# Side-chain replacements in a minibinder for a FadR family regulator

The target is a FadR family transcriptional regulator from Bacillota.

Target sequence: MAFWSVRRMVSFEKLDSASLIDSIRGALLGKILSGELRPGDRLPAERDMAAQLGVSRSSLHHAVLQLETQGFLEIEPRRGTVVADYRKHPTPSSLSALVGYGSLEIDEPLFHDFMDARIWLETGSARRACRSIYESTFDEMSSIASRIAPGAEDLPGMIYRYHYLLTQASGNSLFSMMFRAFEPVLTTLITAYYTRPDADIAAEAALHRELLDHIRARDEDAAADCAERLLRIGMDALGMKYRK

Starting binder: SDEEFLDIIRRAKNAENPGELMNAFYSFFFVLRSGSDDDDDDDAASRRSPYMRRFFSVLFDSVDRLEEEERQ

The predicted pose of the binder on its target:
């Protein structure tokens, strides 16, 4: 995983790693999302939680503050920290955290729900792109499709970019905003698929080009059908991982 | 619950601006995620599928409606 810092007029030693605080936050969030910690439950004293996790109290407190900011915890004076009812007051930050949490551990029903949502969003975008795509957007998507090949540098990033551009081609920013709400899950799933040794990258490239052919022809139904076929190939392949 | 999904679909249908539509979108997926704890039978996914399809149909209709209102 990636790591860096910038120095100013005074030099400081590193105190904590972001990986550690992220690990603490993930452990607490996991308890909340699994229902082991339910809305309204009071957390144990931070001293006790830090001892159990084997971390400093300051690192734990930092993770707790992050979860409060994300809407999963409420720090109440004199009462301590309580699990918030994050379902009643969802925010972009809390949805992104929920969607991105444990993306390698997404259960089977949630995986299928996310993929169904992606299919509806991208097929709707494909239909609209037939009417509204700018030449520059089409050209960028074409360039990406031509570079989809085994061993291509940052293949998952190119794939994400292509599909993001498709949602922009819908001509309405809500489509790309909705797509980006799932970015942490999408980037994880795309990476998981396109780094599989059994992924047929040449076939994937052909389908990305075929979609653009249908958009060029302004054939809304063919574009939508192609987008769905393309997405279902990845869904079926990854679904074997989430089976049982 | 069915009532939660229907309320969110109604909110998407009646959204007066893009922000309200995005809030309905967020709410829908929070309810989906929360409902998975109670989904221990084979019919749970099939009961959600009609709500998924209906929600996105309403969402796209509301996108189109809000676009038309902005042009006018």
């Amino acid at each position: 995983m990636a790591f860096w810092s910038v120095r100013r007029m005074v030099s400081f030693e590193k105190l904590d790693s972001a990986s550690l605080i992220d690990s603490i936050r993930g452990a607490l969030l996991g308890k909340i999302l699994s229902g082991e910690l339910r809305p309204g439950d009071r957390l144990p004293a931070e001293r006790d939680m830090a001892a159990q996790l084997g971390v400093s109290r300051s690192s734990l407190h930092h993770a707790v503050l992050q979860l409060e900011t994300q809407g999963f915890l409420e720090i109440e004076p004199r009462r301590g920290t309580v699990v918030a009812d994050y379902r009643k007051h969802p925010t972009p930050s809390s949805l992104s955290a929920l969607v991105g949490y444990g993306s390698l551990e997404i259960d089977e029903p949630l995986f299928h729900d996310f993929m169904d949502a992606r299919i509806w969003l991208e097929t709707g975008s494909a239909r609209r792109a037939c009417r509204s795509i700018y030449e520059s957007t089409f050209d960028e998507m074409s360039s990406i499709a031509s570079r989809i090949a085994p061993g291509a540098e940052d293949l998952p990033g190119m794939i994400y970019r292509y599909h993001y551009l498709l949602t922009q081609a819908s001509g309405n920013s809500l489509f790309s905003m909705m797509f980006r709400a799932f970015e942490p899950v999408l980037t994880t799933l795309i990476t998981a698929y396109y780094t599989r040794p059994d992924a047929d990258i040449a076939a994937e490239a052909a389908l990305h080009r075929e979609l653009l052919d249908h958009i060029r022809a302004r054939d809304e139904d063919a574009a939508a059908d192609c987008a769905e076929r393309l997405l279902r190939i990845g869904m079926d392949a990854l679904g074997m991982k989430y089976r049982k | 619950s069915d009532e939660e999904f229907l309320d969110i679909i109604r909110r998407a249908k009646n959204a007066e601006n893009p922000g309200e539509l995005m809030n309905a979108f967020y709410s829908f997926f929070f309810v989906l995620r929360s409902g998975s704890d109670d989904d221990d039978d084979d019919d749970a996914a099939s009961r959600r599928s009609p709500y998924m399809r209906r929600f996105f149909s309403v969402l796209f209709d509301s996108v189109d409606r809000l676009e038309e209102e902005e042009r006018q």

Every structure and outcome here is computed, and none rests on a binding measurement.

## S27W + L59F + E67D

Relative to the starting design, our incumbent, S27W + L59F + E67D seems to strongly disfavor complex formation. The mutant has no reliable docked arrangement. In the incumbent, helix 2's S27 grazes target P90, while in helix 3, L59 rests on target M178 and E67 forms a salt bridge with target R128 and a hydrogen bond with N172. Larger rings might crowd the interface, or aspartate might fall short of its partners; we cannot separate these possibilities.

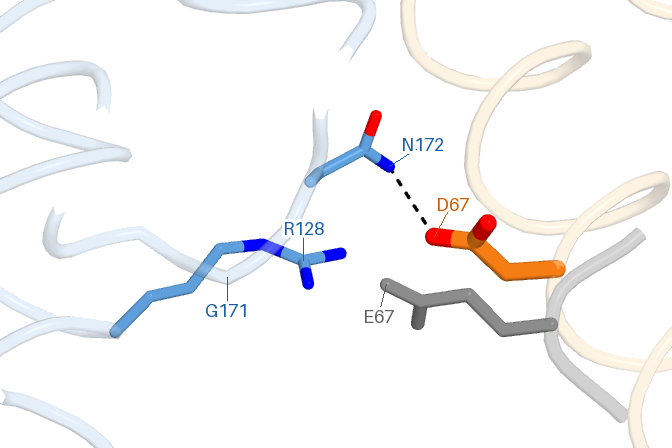
E67D near target R128, G171 and N172, with the old side chain gray, the new one orange and target residues blue. Only one of the repeated predictions is pictured each time, with dashes for its possible hydrogen bonds; a bond that most other predictions lack is treated as absent in the text.

## F25L

If F25L is tested, it should come out far behind the incumbent. F25, in helix 2, sits against target L95, M178 and F182, and with leucine the complex cannot be modelled convincingly. Both residues are hydrophobic, so this patch probably needs the ring's size and shape.

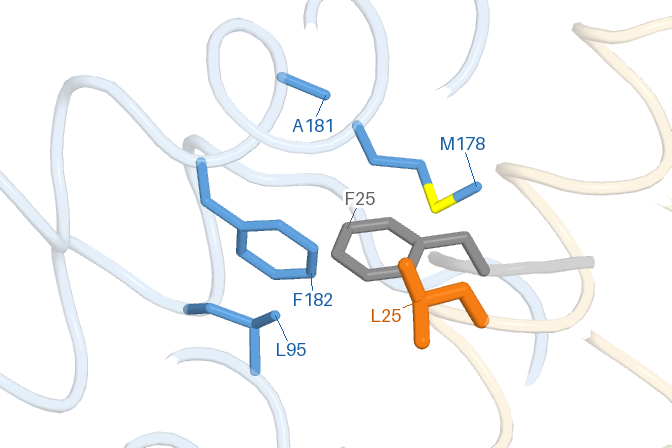
F25L with target L95, M178, A181 and F182.

## D37I + D38H

Here's what D37I + D38H does to this binder: it raises predicted affinity, and the mutant becomes the incumbent. Neither loop aspartate had a steady partner. Now I37 meets target L33, though H38 remains unengaged. Binder L32 also gains target L110 and F114, and binder S36 gains L110. Added hydrophobic contact and a less acidic loop could both help, but neither replacement is isolated.

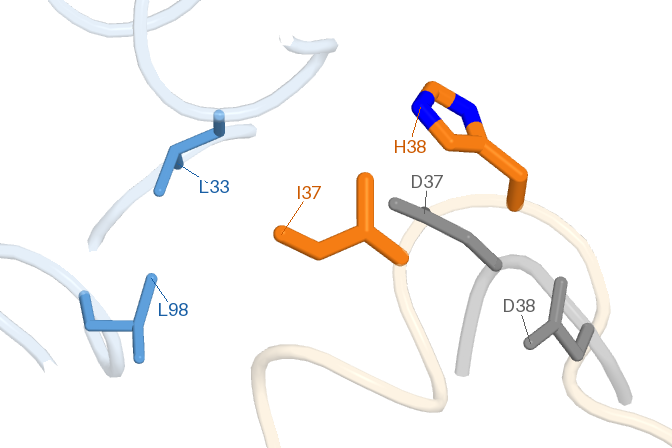
D37I + D38H with target L33 and L98.

## Y26V

Y26V leaves the binder's predicted hold on the target about as it was, so the incumbent stays. Valine at this helix 2 position keeps tyrosine's contacts with target P90, T91, P92 and L95, suggesting that the ring and hydroxyl are dispensable. Other contacts shuffle: binder M22 picks up target P92, while binder L32 trades target F114 for D113.

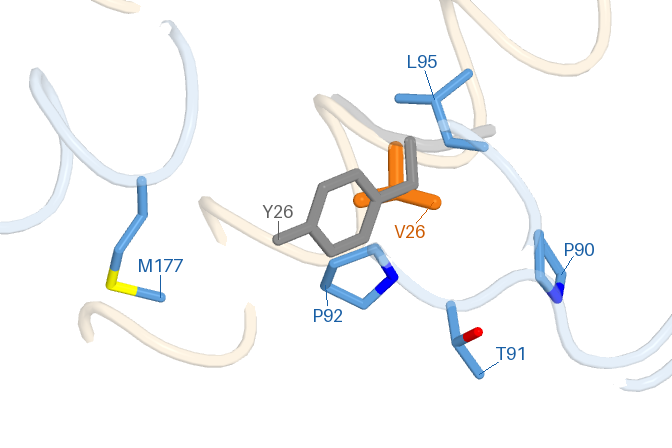
Y26V with target P90, T91, P92, L95 and M177.

## M22N

When M22N is applied, contact with the target should weaken sharply. M22 extends from helix 2 onto target L174, M177 and M178, and the mutant yields no trustworthy complex. Asparagine is shorter and polar, so it presumably covers this greasy surface poorly and gives up water without finding good hydrogen-bond partners.

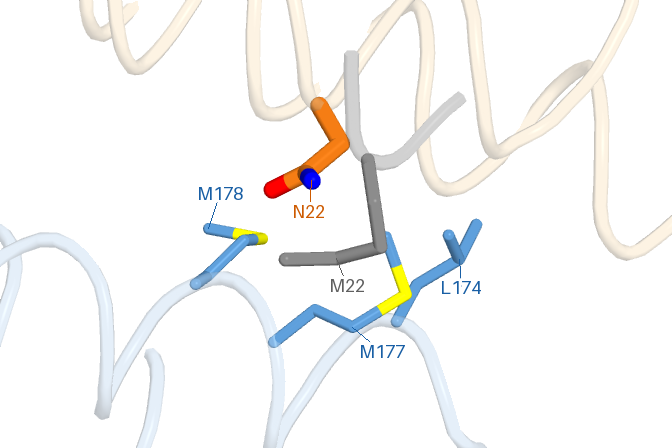
M22N with target L174, M177 and M178.

## S36Y + I37K + F60D

If S36Y + I37K + F60D is engineered into this binder, the target is expected to find it a tighter partner, making this the new incumbent. In the loop, Y36 keeps serine's contact with target L110 and adds packing and a hydrogen bond with E108, while K37 gives up target L33.

In helix 3, F60 lay against target W120 and F175. D60 loses F175 but still touches W120 and hydrogen-bonds to it, plausibly through the indole NH. Binder D40 also leaves the like-charged target E108. Any of these changes might contribute.

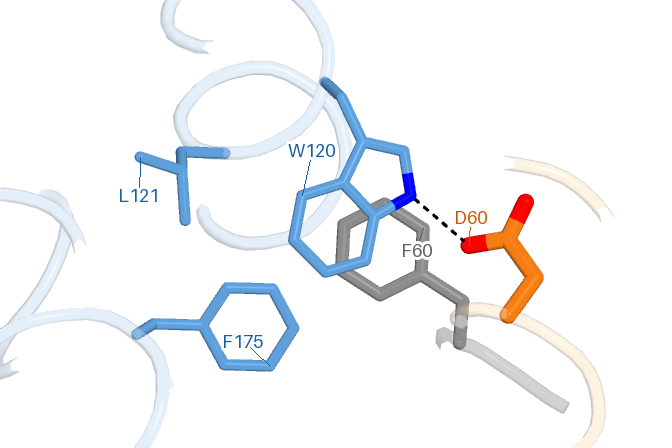
F60D with target W120, L121 and F175.

## F29Y + S49D

Relative to the incumbent, F29Y + S49D seems to heavily disfavor association, and no dependable binding mode emerges. F29, in helix 2, nestles among target L95, F114, A117 and F182, where a hydroxyl could be costly to bury. Loop residue S49 only brushes target Y242, but its neighbor R48 lies by target D113, so an added acid could also be unwelcome.

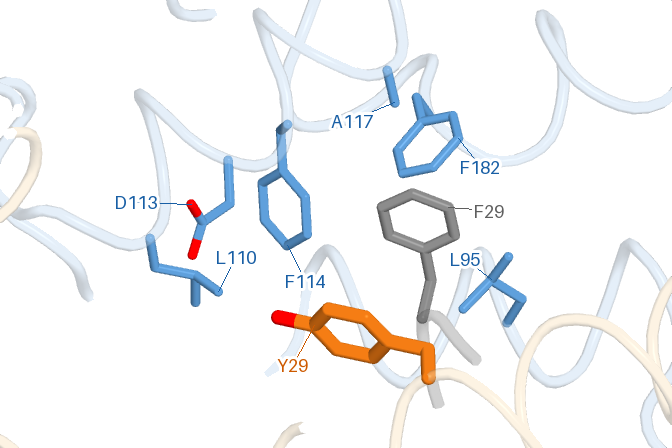
F29Y overlaid on the earlier complex, with target L95, F114, A117 and F182.

## F56L

If F56L is tested, it should come out ahead of the incumbent, which it therefore replaces. Leucine in helix 3 touches target D116, A117 and W120, just as phenylalanine did. Elsewhere, binder F30 gains target R87, binder R33 gains V99, and binder R48 gains P109. My inference is that the smaller side chain covers its patch adequately while letting the rest of the binder settle better.

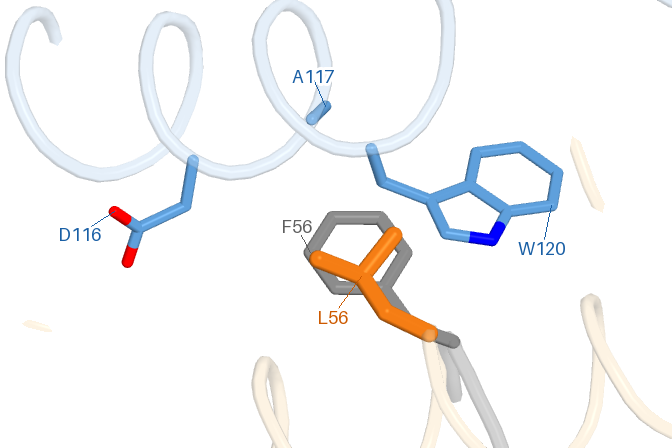
F56L with target D116, A117 and W120.

## M22S + M52I + D60E

M22S + M52I + D60E greatly lowers predicted affinity, leaving the binder's placement uncertain. Serine removes the long side chain that covered target L174, M177 and M178, which makes it a suspect after M22N. However, helix 3 changes too: isoleucine adds branching where M52 met target D113, and glutamate lengthens the acid that hydrogen-bonded to target W120.

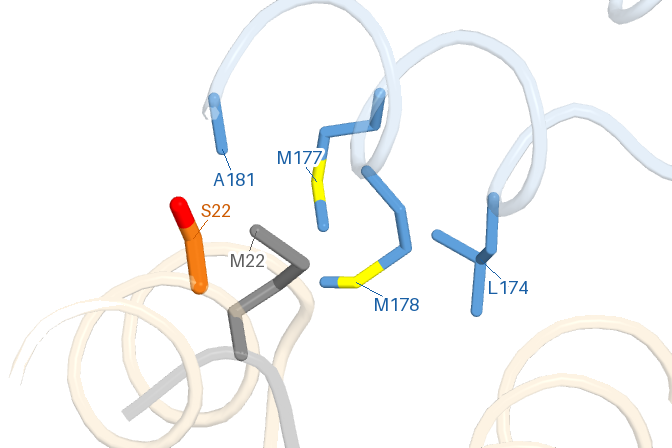
M22S with target L174, M177, M178 and A181.

## F29L + L56M + E67Q

F29L + L56M + E67Q leaves the modelled hold on the target much looser than the incumbent's. L29 keeps target F182 and gains V99, but loses L95, F114 and A117. M56 retains target A117 and W120 without D116. Neutral Q67 forfeits the salt bridge to target R128, instead touching N172 and hydrogen-bonding to the G171 backbone. Binder P18 also loses target L174. An underfilled pocket and a missing charge pair are both reasonable explanations.

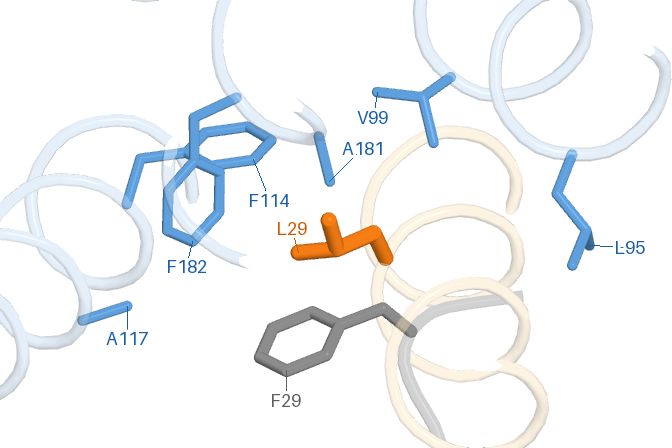
F29L with target L95, V99, F114, A117, A181 and F182.

## S1Y

With S1Y, contact with the target should weaken considerably. Neither serine nor tyrosine at the binder's N-terminus touches the target steadily. Far along the chain, binder R48 loses its salt bridge to target D116 and its packing against P109 and H112. Those losses may matter, but the contacts do not explain how this replacement would cause them.

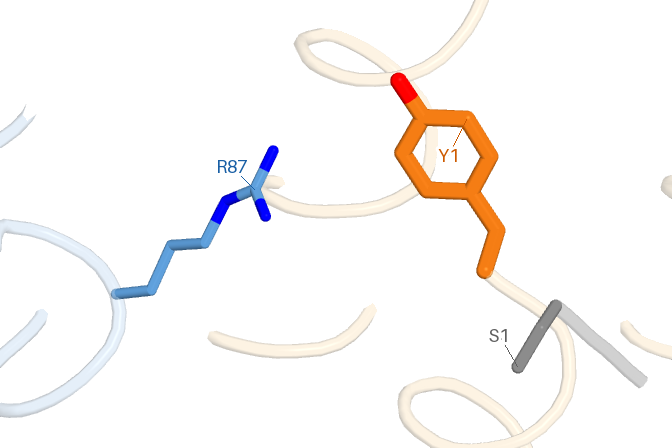
S1Y with target R87.

## S34L

With S34L built in, the target should find the binder an essentially unchanged partner, and the incumbent stands. Serine in helix 2 only skims target R87 and L98, whereas leucine packs against both and against Y86. The extra contact brings no evident benefit, perhaps because it lies at the rim of the interface.

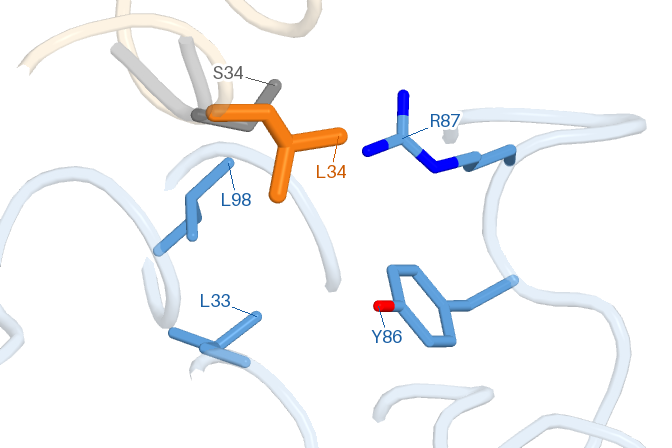
S34L with target L33, Y86, R87 and L98.

## I8A + Y26V + R33I

I8A + Y26V + R33I seems to leave complex formation largely unaffected, so it is not carried forward. Position 8, in helix 1, has no steady target contact either way. V26 keeps target T91 and P92 and adds P90 and L95.

In helix 2, R33 hydrogen-bonded to the backbone of target L98 and Y101. Isoleucine cannot, but it preserves packing on L98 and V99 and exchanges L110 for F114. Binder K37 now bonds to the Y101 backbone, which may compensate.

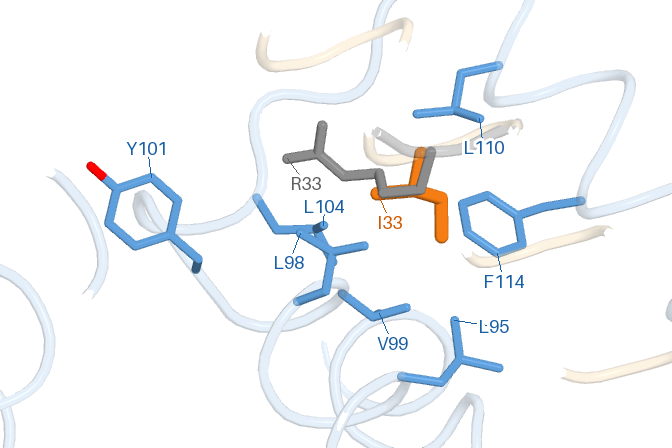
R33I with target L98, V99, Y101, L110 and F114.

## P18Q + K37I

P18Q + K37I should finish well behind the incumbent. No credible complex is obtained. P18, early in helix 2, rests on target L174, whereas loop residue K37 has no steady partner. Since an earlier incumbent tolerated I37, I suspect the glutamine, which replaces a rigid, nonpolar ring with a flexible, polar side chain. The loop has changed since then, though.

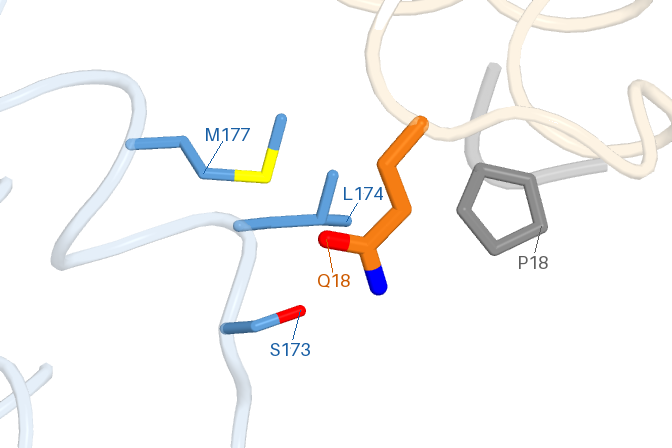
P18Q overlaid on the earlier complex, with target S173, L174 and M177.

## P18E + M22S + R47H

Here's what P18E + M22S + R47H does: it cuts predicted affinity steeply. The binder has no well-defined position on the target. Glutamate and serine replace the nonpolar residues that covered target L174, M177 and M178, while loop residue R47 had only a glancing contact with target P109. Losing that hydrophobic cover is the likeliest cause, though no single replacement can be blamed.

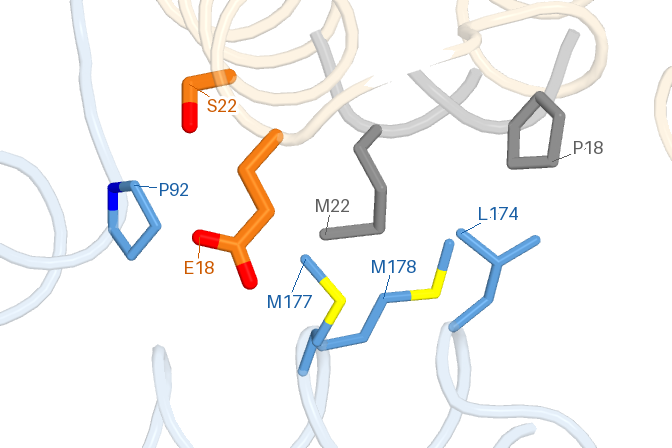
P18E + M22S overlaid on the earlier complex, with target P92, L174, M177 and M178.

## The resulting design

The best design overall is the incumbent established by F56L. Relative to the start it carries S36Y + D37K + D38H + F56L + F60D. It is predicted to bind far better, and its interface is modelled with confidence.

Final binder: SDEEFLDIIRRAKNAENPGELMNAFYSFFFVLRSGYKHDDDDDAASRRSPYMRRFLSVLDDSVDRLEEEERQ

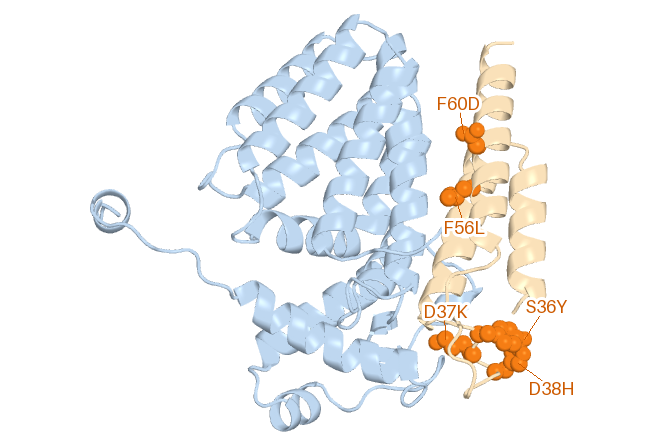
The whole final complex, with the target pale blue, the binder pale orange and side chains that differ from the start as orange spheres.

## What this target wants

The predictions favor a hydrophobic face on binder helix 2. The clearest requirements are a long nonpolar residue at 22, against target L174, M177 and M178, and phenylalanine at 25, against M178 and F182. P18 and F29 also look worth keeping, although they were replaced only in combinations. F30, never varied, spans the patch around target Y86, L95 and L98.

On helix 3, the predictions favor leucine over phenylalanine at 56 and accommodate a hydrogen-bonding aspartate at 60, both beside target W120. The model also retains salt bridges from binder R48 to target D113 and D116, and from binder D64 and E67 to target R128, though their individual worth is untested. Both mutants that changed the 36–38 loop and improved had more than one replacement, so Y36, K37 and H38 are favored only in that company.

Positions 26 and 34 appear permissive, as does 33 in the combination tried. The predictions argue against short polar residues at 22, a smaller side chain at 25 and tyrosine at the N-terminus, and they suggest caution with any polar group aimed at the target's hydrophobic patches.